The target is the Fibrobacter succinogenes major paralogous domain-containing protein from Bacteroidota.

Target sequence: MKNKSNLLISALFIVTSVYSFTFGQEAGSLTDPRDGRVYKTVKIDDQVWMAENLAFKTESGCSVYEDVKDYQKTHGYLYTWEAATKACPDGWRLPSMQDWWYLSNFLGGDEQSGGKLKQTGTTSWESPNTGATNSSGFTALASGRGGDKALEHLGKTAFFWTNVDDDDATSWCGALYHDRADLALYPVQKLNGFSVRCIKNSAGNEKVFDFW

Starting nanobody, numbered sequentially along the chain: QVQLVESGGGLVQTGGSLRLSCAASGRITRSFLMGWFRQAPGKEREFVSSIFLIDGATFYANSVKGRFTISRDNAKNTVYLQMNSLKAEDTAVYYCAAKLMYSDPGTPPSSEIYWGQGTQVTVSS

A model of the two together, with the target as the first chain:
């Protein structure tokens, strides 16, 4: 009689452990044929995202910050929005607002999804690195942004372009902060230097997302 | 805060076309998702189509793909549903809906859906 209860408790532990360990995670890679670079990727539910920042050197609009040693090797390039729209390799694209919104919702909503996207610890992120678990495998780094003449907010913030052409001077970004657990989506100047995380194009039948 | 007014409903024969309009007013922004739902007598309200105002991305229920086209006019804060090749099964009250999808930093997202009063579409043989 008690053996059946013990089996159920053990099965629940196993299921709970597996469920708590990973959410929709499946590791992979992307080889960019343009420069031969290999990036880690991660499957998060039905989406496949780069798990590293893009480091493809565009002809213009990508930034080099020589006063930060090895920045490009660790953090990739920072792109103006125009450069970002052309930067992803074939089969991949700059994420839409819907891609970011879906990712956030899958990870439990805007208020907690940011922590699930950030690299853990304080190697990249300044303390406290609030809520950071990287349970998604997205592994966002605190790459900062490229200002007019300088790298800004290194260690404090990650900024990622979306494909939104908002108006002549602005587009939209996703942002993560060292002292917040949320993912923020808001309009920004197109001339900012931000990171790019490409998402893999969908193949096959159209997916219907429940946005309502 | 947001008011939605539908128009363009009416009586049409099978195979015909109608164009619905939804004029939005109040605190409508490009951060809204707008769309159309419909409710036939004795049935639950069902999704028809939606469009993101920020970038124009569109979505359709399988039952209307290829026949219905949603579009927007940002200058007028108006969304349209072009309905072609209408069938008897399309007879329903059509409701415009709006939902804030993206918010400023520090403003929580809202789950609230704004609804219009509806416009009747009747498809007869």
């Amino acid at each position: 009689m008690k053996n059946k209860s013990n089996l159920l408790i053990s099965a629940l532990f196993i299921v709970t452990s597996v469920y708590s360990f990973t959410f929709g995670q499946e590791a992979g890679s992307l080889t960019d044929p343009r420069d031969g670079r290999v990036y880690k990727t991660v499957k998060i539910d039905d989406q496949v995202w780069m798990a590293e920042n893009l480091a493809f050197k565009t002809e213009s609009g990508c930034s080099v910050y020589e006063d930060v040693k090895d920045y490009q090797k660790t953090h990739g390039y920072l792109y103006t929005w125009e450069a970002a729209t052309k930067a992803c390799p074939d089969g991949w694209r700059l994420p839409s607002m819907q891609d970011w919104w879906y990712l956030s919702n899958f990870l439990g909503g805007d208020e907690q999804s940011g922590g699930k996207l950030k690299q853990t610890g304080t190697t990249s992120w300044e303390s406290p690195n609030t809520g950071a678990t990287n349970s998604s495998g997205f592994t966002a780094l605190a790459s900062g942004r490229g200002g007019d003449k300088a790298l800004e907010h290194l260690g404090k913030t990650a900024f990622f372009w979306t494909n939104v052409d908002d108006d002549d001077a602005t587009s939209w970004c996703g942002a993560l902060y060292h002292d917040r657990a949320d993912l923020a989506l808001y309009p920004v100047q197109k001339l900012n230097g931000f990171s790019v995380r490409c998402i893999k194009n969908s193949a096959g039948n159209e997916k219907v997302f429940d946005f309502w | 805060q947001v008011q939605l007014v539908e128009s363009g409903g009416g009586l049409v024969q099978t195979g015909g076309s109608l164009r619905l309009s939804c004029a939005a007013s109040g605190r409508i922004t490009r951060s809204f998702l707008m769309g159309w739902f419909r409710q036939a007598p004795g049935k639950e309200r069902e999704f028809v189509s939606s469009i993101f105002l920020i970038d124009g991305a569109t979505f359709y229920a399988n039952s209307v793909k290829g026949r219905f086209t949603i579009s927007r006019d940002n200058a007028k804060n108006t969304v349209y549903l072009q309905m072609n090749s209408l069938k008897a099964e399309d007879t329903a009250v059509y409701y415009c809906a709006a939902k804030l999808m993206y918010s400023d930093p520090g403003t929580p997202p809202s789950s609230e859906i704004y609804w219009g009063q509806g416009t009747q579409v009747t498809v007869s043989s």

All structures and binding effects here are computed predictions, not measurements.

The first design carries Phe52Leu in CDR2 and is predicted to weaken binding greatly. In the starting nanobody, Phe52 lies against target Gln98 and Phe211. With leucine, no reliable complex emerges, which suggests that a smaller, branched side chain cannot replace the flat ring. The starting sequence remains the parent, the design on which further mutations are made.

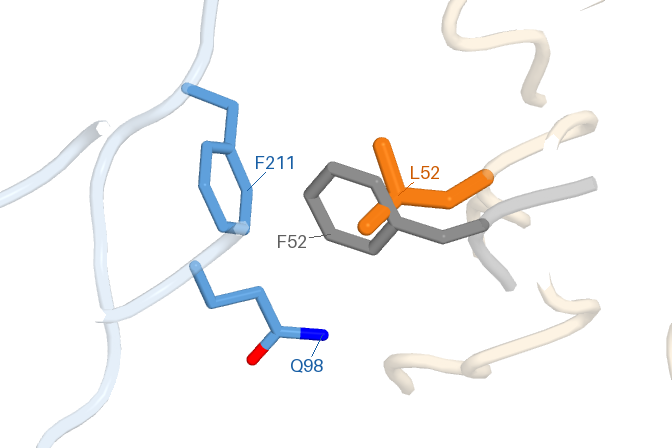
Phe52Leu beside target Gln98 and Phe211, with the old side chain gray, the new one orange and target residues blue. Each close-up shows one of several predicted models, with close polar atoms joined by dashes; only those that persist from model to model count as bonds in the text.

Arg30Lys/Ile54Val, in CDR1 and CDR2, is expected to enhance affinity. Lys30 preserves arginine's salt bridge to target Asp166 and its hydrogen bond to that residue's backbone. Val54, one carbon smaller than isoleucine, keeps target Met97 and Trp172 but gives up Val164. Elsewhere, binder Pro109 gains target Glu111, and binder Tyr102 loses Trp172. These exchanges do not clearly explain the gain. Both mutations pass into the new parent.

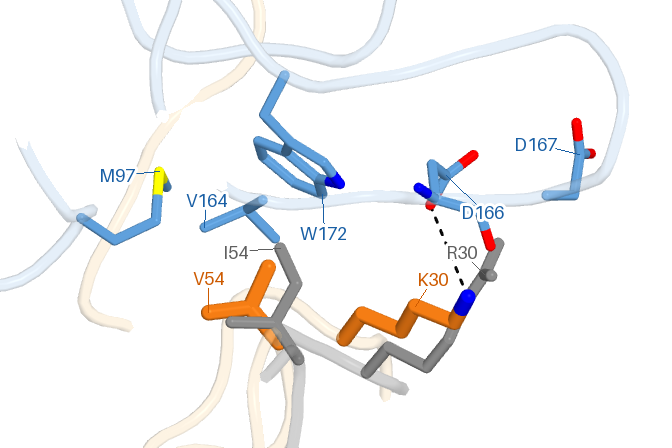
Arg30Lys/Ile54Val with target Met97, Val164, Asp166 and Trp172.

With Phe52Tyr/Phe59Val, both in CDR2, the design ranks lower than the parent. Both phenylalanines originally touch target Phe211. Tyr52 now meets target Gln98 and Trp101, Val59 meets target Val208, and binder Leu33 also separates from Phe211. Loss of nonpolar cover around that ring is a plausible cause, although the two mutations' shares are unknown.

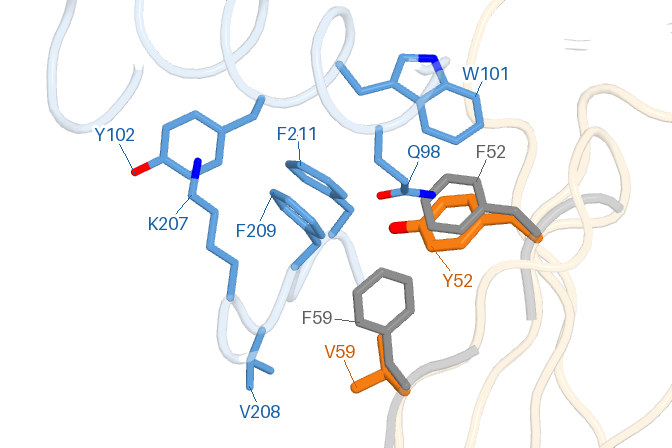
Phe52Tyr/Phe59Val among target Gln98, Trp101, Val208 and Phe211.

Lys30Asn/Lys99Phe alters CDR1 and CDR3, and the predicted effect is strongly negative. In the parent, Lys30 pairs with target Asp166, while Lys99 donates a hydrogen bond to the backbone of target Phe211 and rests on Trp212. The variant has no dependable bound structure. Neutral asparagine cannot form the salt bridge and a phenyl ring cannot donate the hydrogen bond, so either loss could matter.

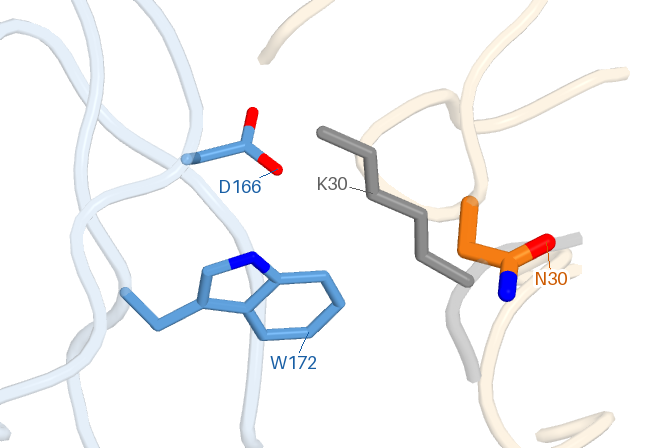
Lys30Asn near target Asp166 and Trp172.

The single CDR3 mutation Asp104Thr is predicted to strengthen binding. Aspartate only grazes target Leu185 and Tyr186, whereas threonine settles against Tyr186. An uncharged side chain with a methyl group probably suits this largely nonpolar stretch of strand better than a carboxylate does. Other binder residues also gain: Lys30 reaches target Trp172, Tyr102 hydrogen-bonds to the backbone of target Met97, and the Ser103 backbone bonds to target Asp110. This design becomes the parent.

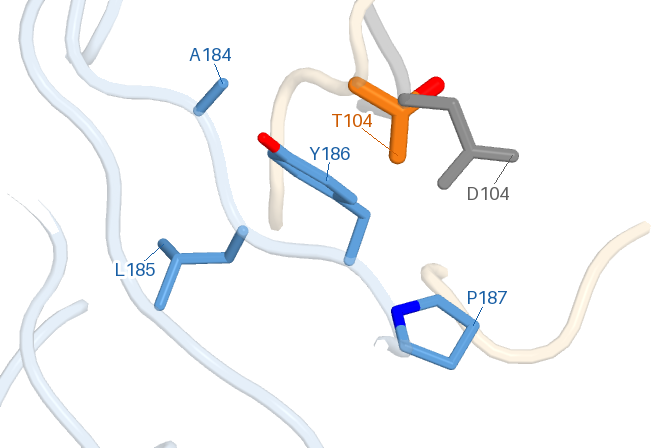
Asp104Thr alongside target Ala184, Leu185, Tyr186 and Pro187.

Tyr102Phe/Ser110Thr, also in CDR3, is expected to reduce affinity. Lacking the hydroxyl, Phe102 loses the bond to the target Met97 backbone, though it still touches Met97, Trp101 and Leu185 and adds Trp100, Ser104 and Leu183. Binder Thr110 makes only glancing contact where serine made no lasting one. Meanwhile, binder Ser103 trades contacts with target Asp110 for bonds to Asp182 and Leu183. This rearrangement may cost more than the added packing returns, and the pair is not kept.

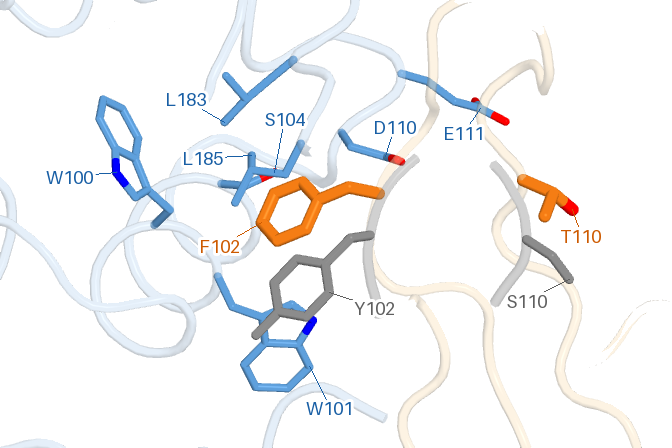
Tyr102Phe/Ser110Thr with target Trp100, Trp101, Asp110, Leu183 and Leu185.

A design bearing Ser31Phe in CDR1 is expected to be a much weaker binder. The small serine just brushes target Trp172, while phenylalanine presses against Trp172 and Pro187, and the nanobody shifts. CDR3 picks up target Tyr177 and Tyr186, but binder Phe52 leaves target Gln98 and Phe211, and binder Lys30 leaves Trp172. The ring apparently finds room only by displacing established contacts.

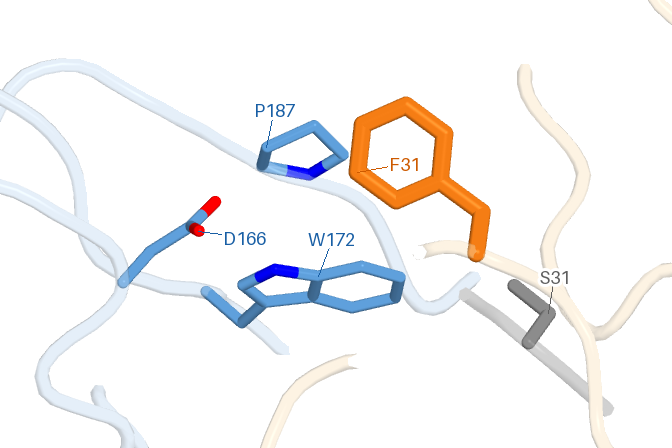
Ser31Phe next to target Asp166, Trp172 and Pro187.

Lys30Tyr/Ile113Ser, in CDR1 and CDR3, ranks far lower than the parent. Tyrosine removes the positive charge facing target Asp166, and serine removes the hydrocarbon that Ile113 lays against target Trp212. No convincing binding arrangement is found, so the penalty could be electrostatic, hydrophobic or both.

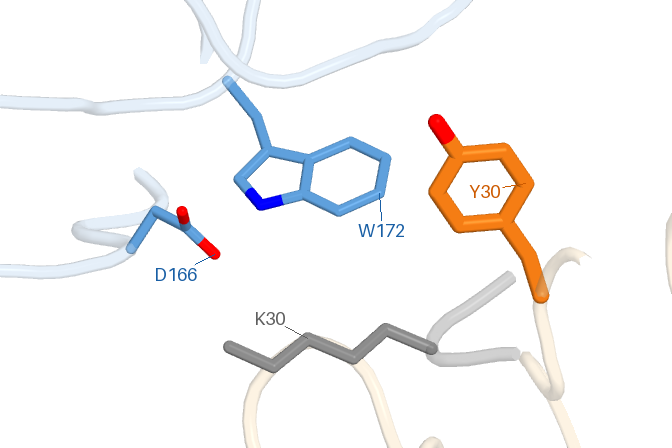
Lys30Tyr overlaid on the parent's pose, with target Asp166 and Trp172.

For Lys30Arg/Thr107Ser, in the same two loops, the predicted effect is large and negative. Arg30 keeps the salt bridge to target Asp166 and bonds to its backbone, but lacks lysine's contact with target Trp172. Binder position 107 has no persistent partner in either form. Hydrogen bonds from binder Tyr102 to target Met97 and from binder Ser103 to target Asp110 also disappear. The contacts only partly explain so large a response to two conservative mutations.

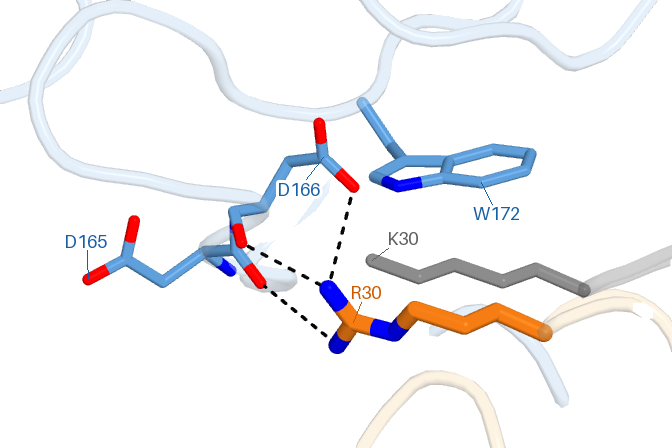
Lys30Arg beside target Asp165, Asp166 and Trp172.

Ala57Thr/Tyr102Ile, spanning CDR2 and CDR3, is expected to reduce affinity sharply. Thr57 leans on target Gln98, which alanine hardly reached, while binder Phe52 and Asp55 lose their packing and hydrogen bond, respectively, with that glutamine. Ile102 exchanges target Trp101 for Trp172 and loses the bond to the Met97 backbone. Crowding at Gln98 and removal of the ring beside Trp101 are both reasonable explanations.

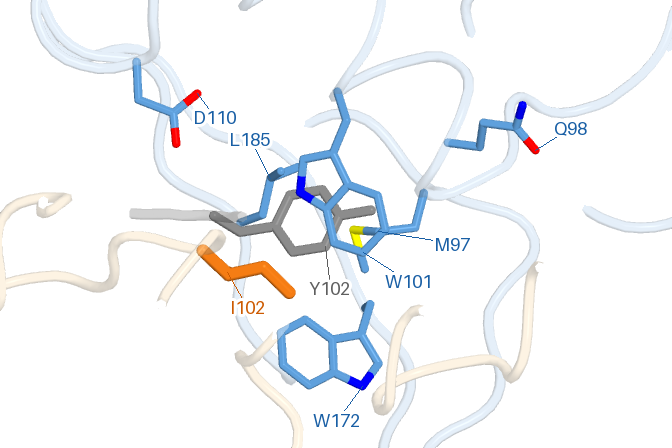
Tyr102Ile among target Met97, Trp101, Trp172 and Leu185.

The CDR1 pair Leu33Asn/Gly35Asp is predicted to weaken binding severely. In the parent, Leu33 contacts target Phe211 and Trp212, and Gly35 sits at the edge of Trp212. The variant cannot be placed on the target with confidence. An amide and a carboxylate are costly to strip of water, so they probably fit poorly against these rings, and aspartate may also lack room.

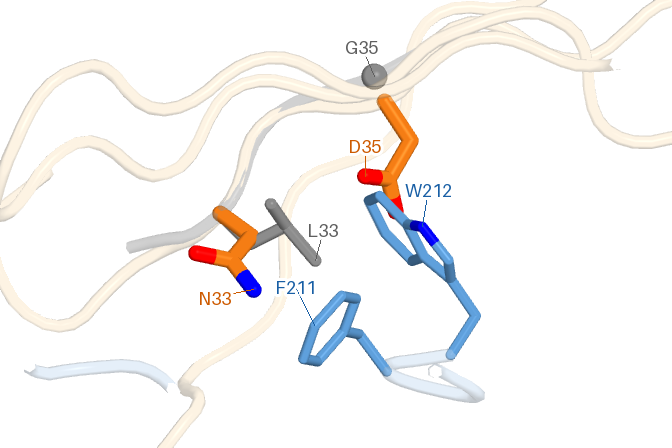
Leu33Asn/Gly35Asp overlaid on the parent's pose, with target Phe211 and Trp212.

Ile113Phe, near the end of CDR3, ranks much lower than the parent. Both side chains touch target Trp212, so the local contact does not explain the result. The losses lie elsewhere: binder Lys30 and Thr104 part from target Trp172 and Tyr186, respectively, and binder Tyr102 loses its bond to target Met97. The bulkier ring may change how the nanobody sits.

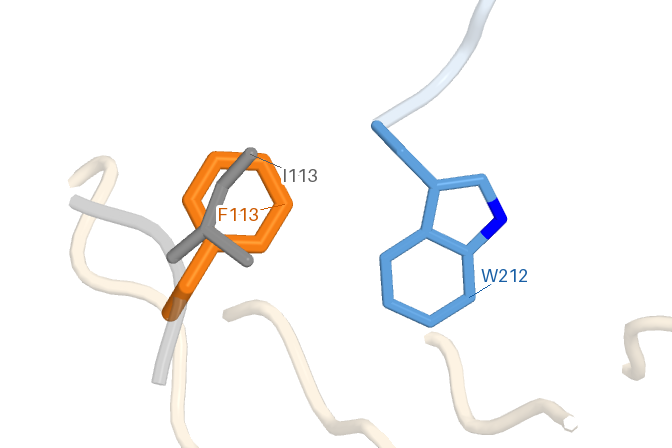
Ile113Phe against target Trp212.

Ser31Trp/Lys99Trp, in CDR1 and CDR3, is expected to give a far weaker binder. No trustworthy complex is obtained. Trp31 puts bulk beside target Trp172, where phenylalanine alone was already unfavorable, and Trp99 replaces the flexible amine-bearing chain that bonds to the target Phe211 backbone. Either mutation might be enough to disrupt the fit.

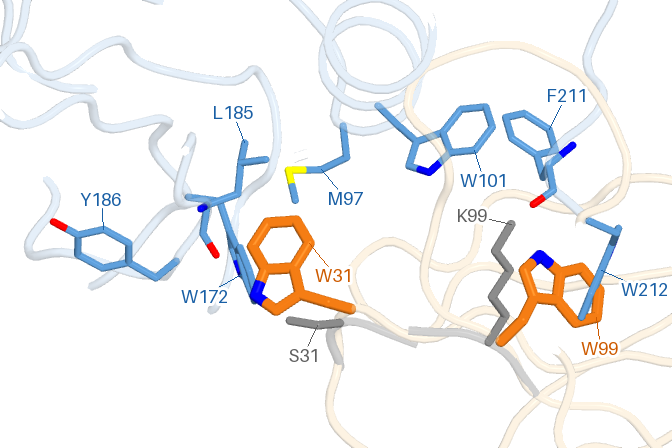
Ser31Trp/Lys99Trp overlaid on the parent's pose, with target Trp101, Trp172, Phe211 and Trp212.

Met101Arg in CDR3 has a strongly negative predicted effect. Methionine touches both Trp101 and Phe211 of the target. Arginine keeps Trp101, abandons Phe211, and forms a hydrogen bond to target Asn105 and a salt bridge to Asp110. At the same time, binder Ser103 loses its bonds to Asp110, and binder Tyr102 its bond to target Met97. A new salt bridge seems poor compensation when it competes with existing bonds and sacrifices nonpolar packing.

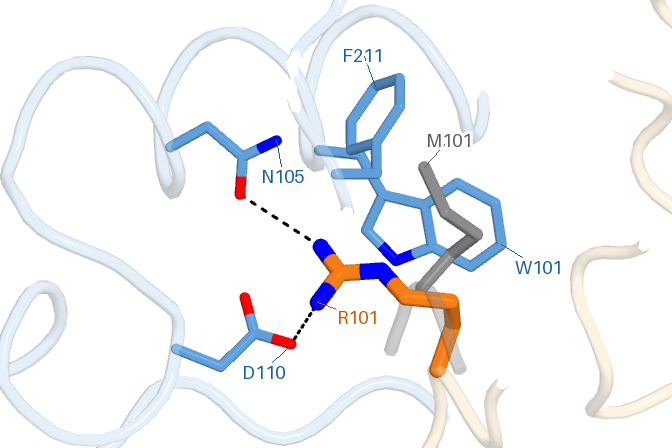
Met101Arg with target Trp101, Asn105, Asp110 and Phe211.

Tyr102Phe/Pro109Ala, both in CDR3, is expected to enhance affinity. Phe102 gives up the backbone hydrogen bond but stays against target Met97, Trp101 and Leu185, a nonpolar setting that suits a phenyl ring. Ala109 loses proline's contact with target Glu111 and only skims Asp110. The contacts alone do not explain the gain, though removing proline may let the loop relax. Since Tyr102Phe ranked lower when paired with Ser110Thr, the accompanying mutation appears to matter. Phe102 and Ala109 both enter the parent.

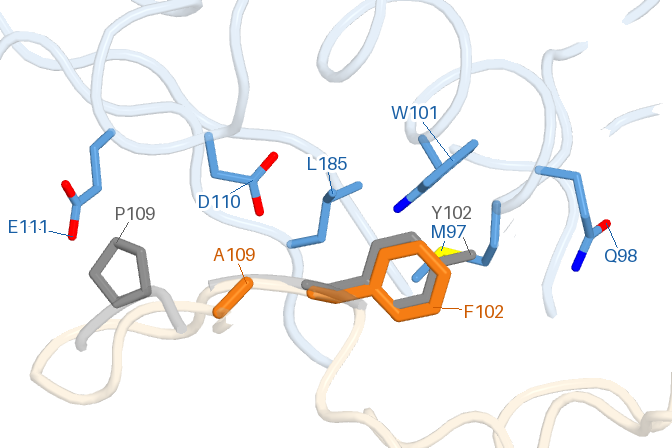
Tyr102Phe/Pro109Ala near target Met97, Trp101, Asp110, Glu111 and Leu185.

Leu33Thr/Phe52Trp, in CDR1 and CDR2, is predicted to weaken binding. Thr33 still touches target Phe211 and Trp212, and Trp52 adds target Met97 and Trp101 to Gln98 and Phe211. However, binder Asp55 loses its hydrogen bond to Gln98 and its contact with target Val164. The larger ring may disturb Asp55, or threonine may offer too little nonpolar surface.

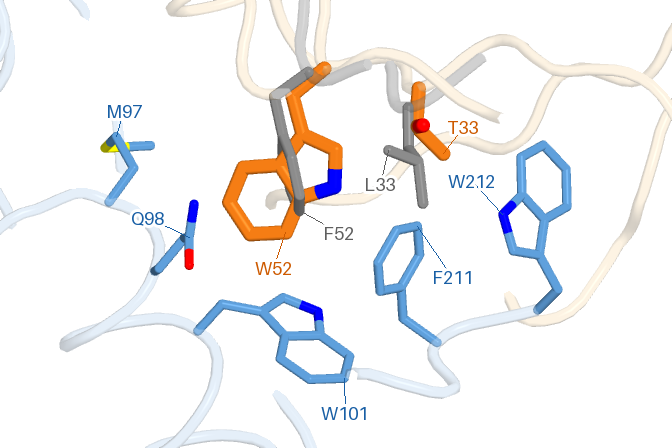
Leu33Thr/Phe52Trp among target Met97, Gln98, Trp101, Phe211 and Trp212.

With Val54Gly in CDR2, the design ranks far lower. Valine fits against target Met97 and Trp172, whereas glycine retains only a faint contact with Trp172. Binder Phe52 takes up those two residues and lets go of target Gln98 and Phe211. Valine therefore seems both to cover a hydrophobic patch and to keep the nearby ring in place, and glycine may also loosen the loop.

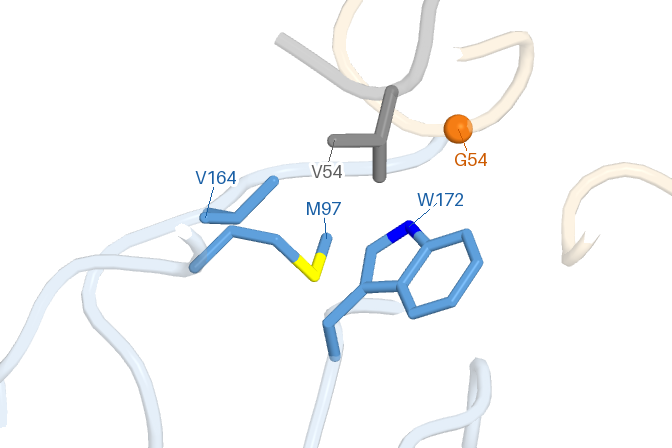
Val54Gly beside target Met97, Val164 and Trp172.

The best design overall is Arg30Lys/Ile54Val/Tyr102Phe/Asp104Thr/Pro109Ala. It is expected to be a much stronger binder than the starting nanobody, and its interface is modelled with confidence.

Final sequence: QVQLVESGGGLVQTGGSLRLSCAASGRITKSFLMGWFRQAPGKEREFVSSIFLVDGATFYANSVKGRFTISRDNAKNTVYLQMNSLKAEDTAVYYCAAKLMFSTPGTPASSEIYWGQGTQVTVSS

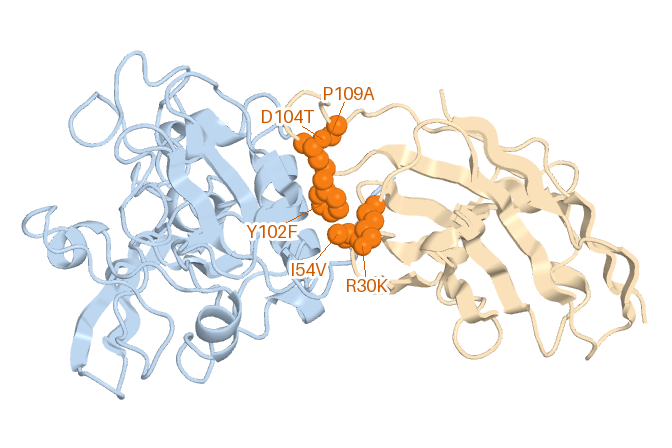
The whole final complex, with the target pale blue, the binder pale orange and side chains that differ from the start as orange spheres.

The predictions favor a largely nonpolar cradle for target Phe211 and Trp212, built from binder Leu33, Phe52, Phe59, Met101 and Ile113, with Lys99 bonding to the target backbone. Framework Phe37 and Phe47, along with binder Ser50 and Ala97, also line this site but were not varied. Across target Met97, Trp101, Trp172, Leu185 and Tyr186, the preferred binder has a compact branched side chain at 54, an aromatic ring at 102, and threonine rather than aspartate at 104, the only gain traced to a single mutation. Polar contacts complete the interface, with binder Lys30, Asp55 and Ser103 meeting target Asp166, Gln98 and Asp110, respectively.

Single mutations argue against a bulky ring at binder position 31 or 113, leucine at 52, glycine at 54 and arginine at 101. Paired mutations suggest, less directly, avoiding polar replacements at 33 and 35 and keeping the lysines at 30 and 99. Throughout, a new contact tends to be a poor trade in these predictions when established ones are lost along the way.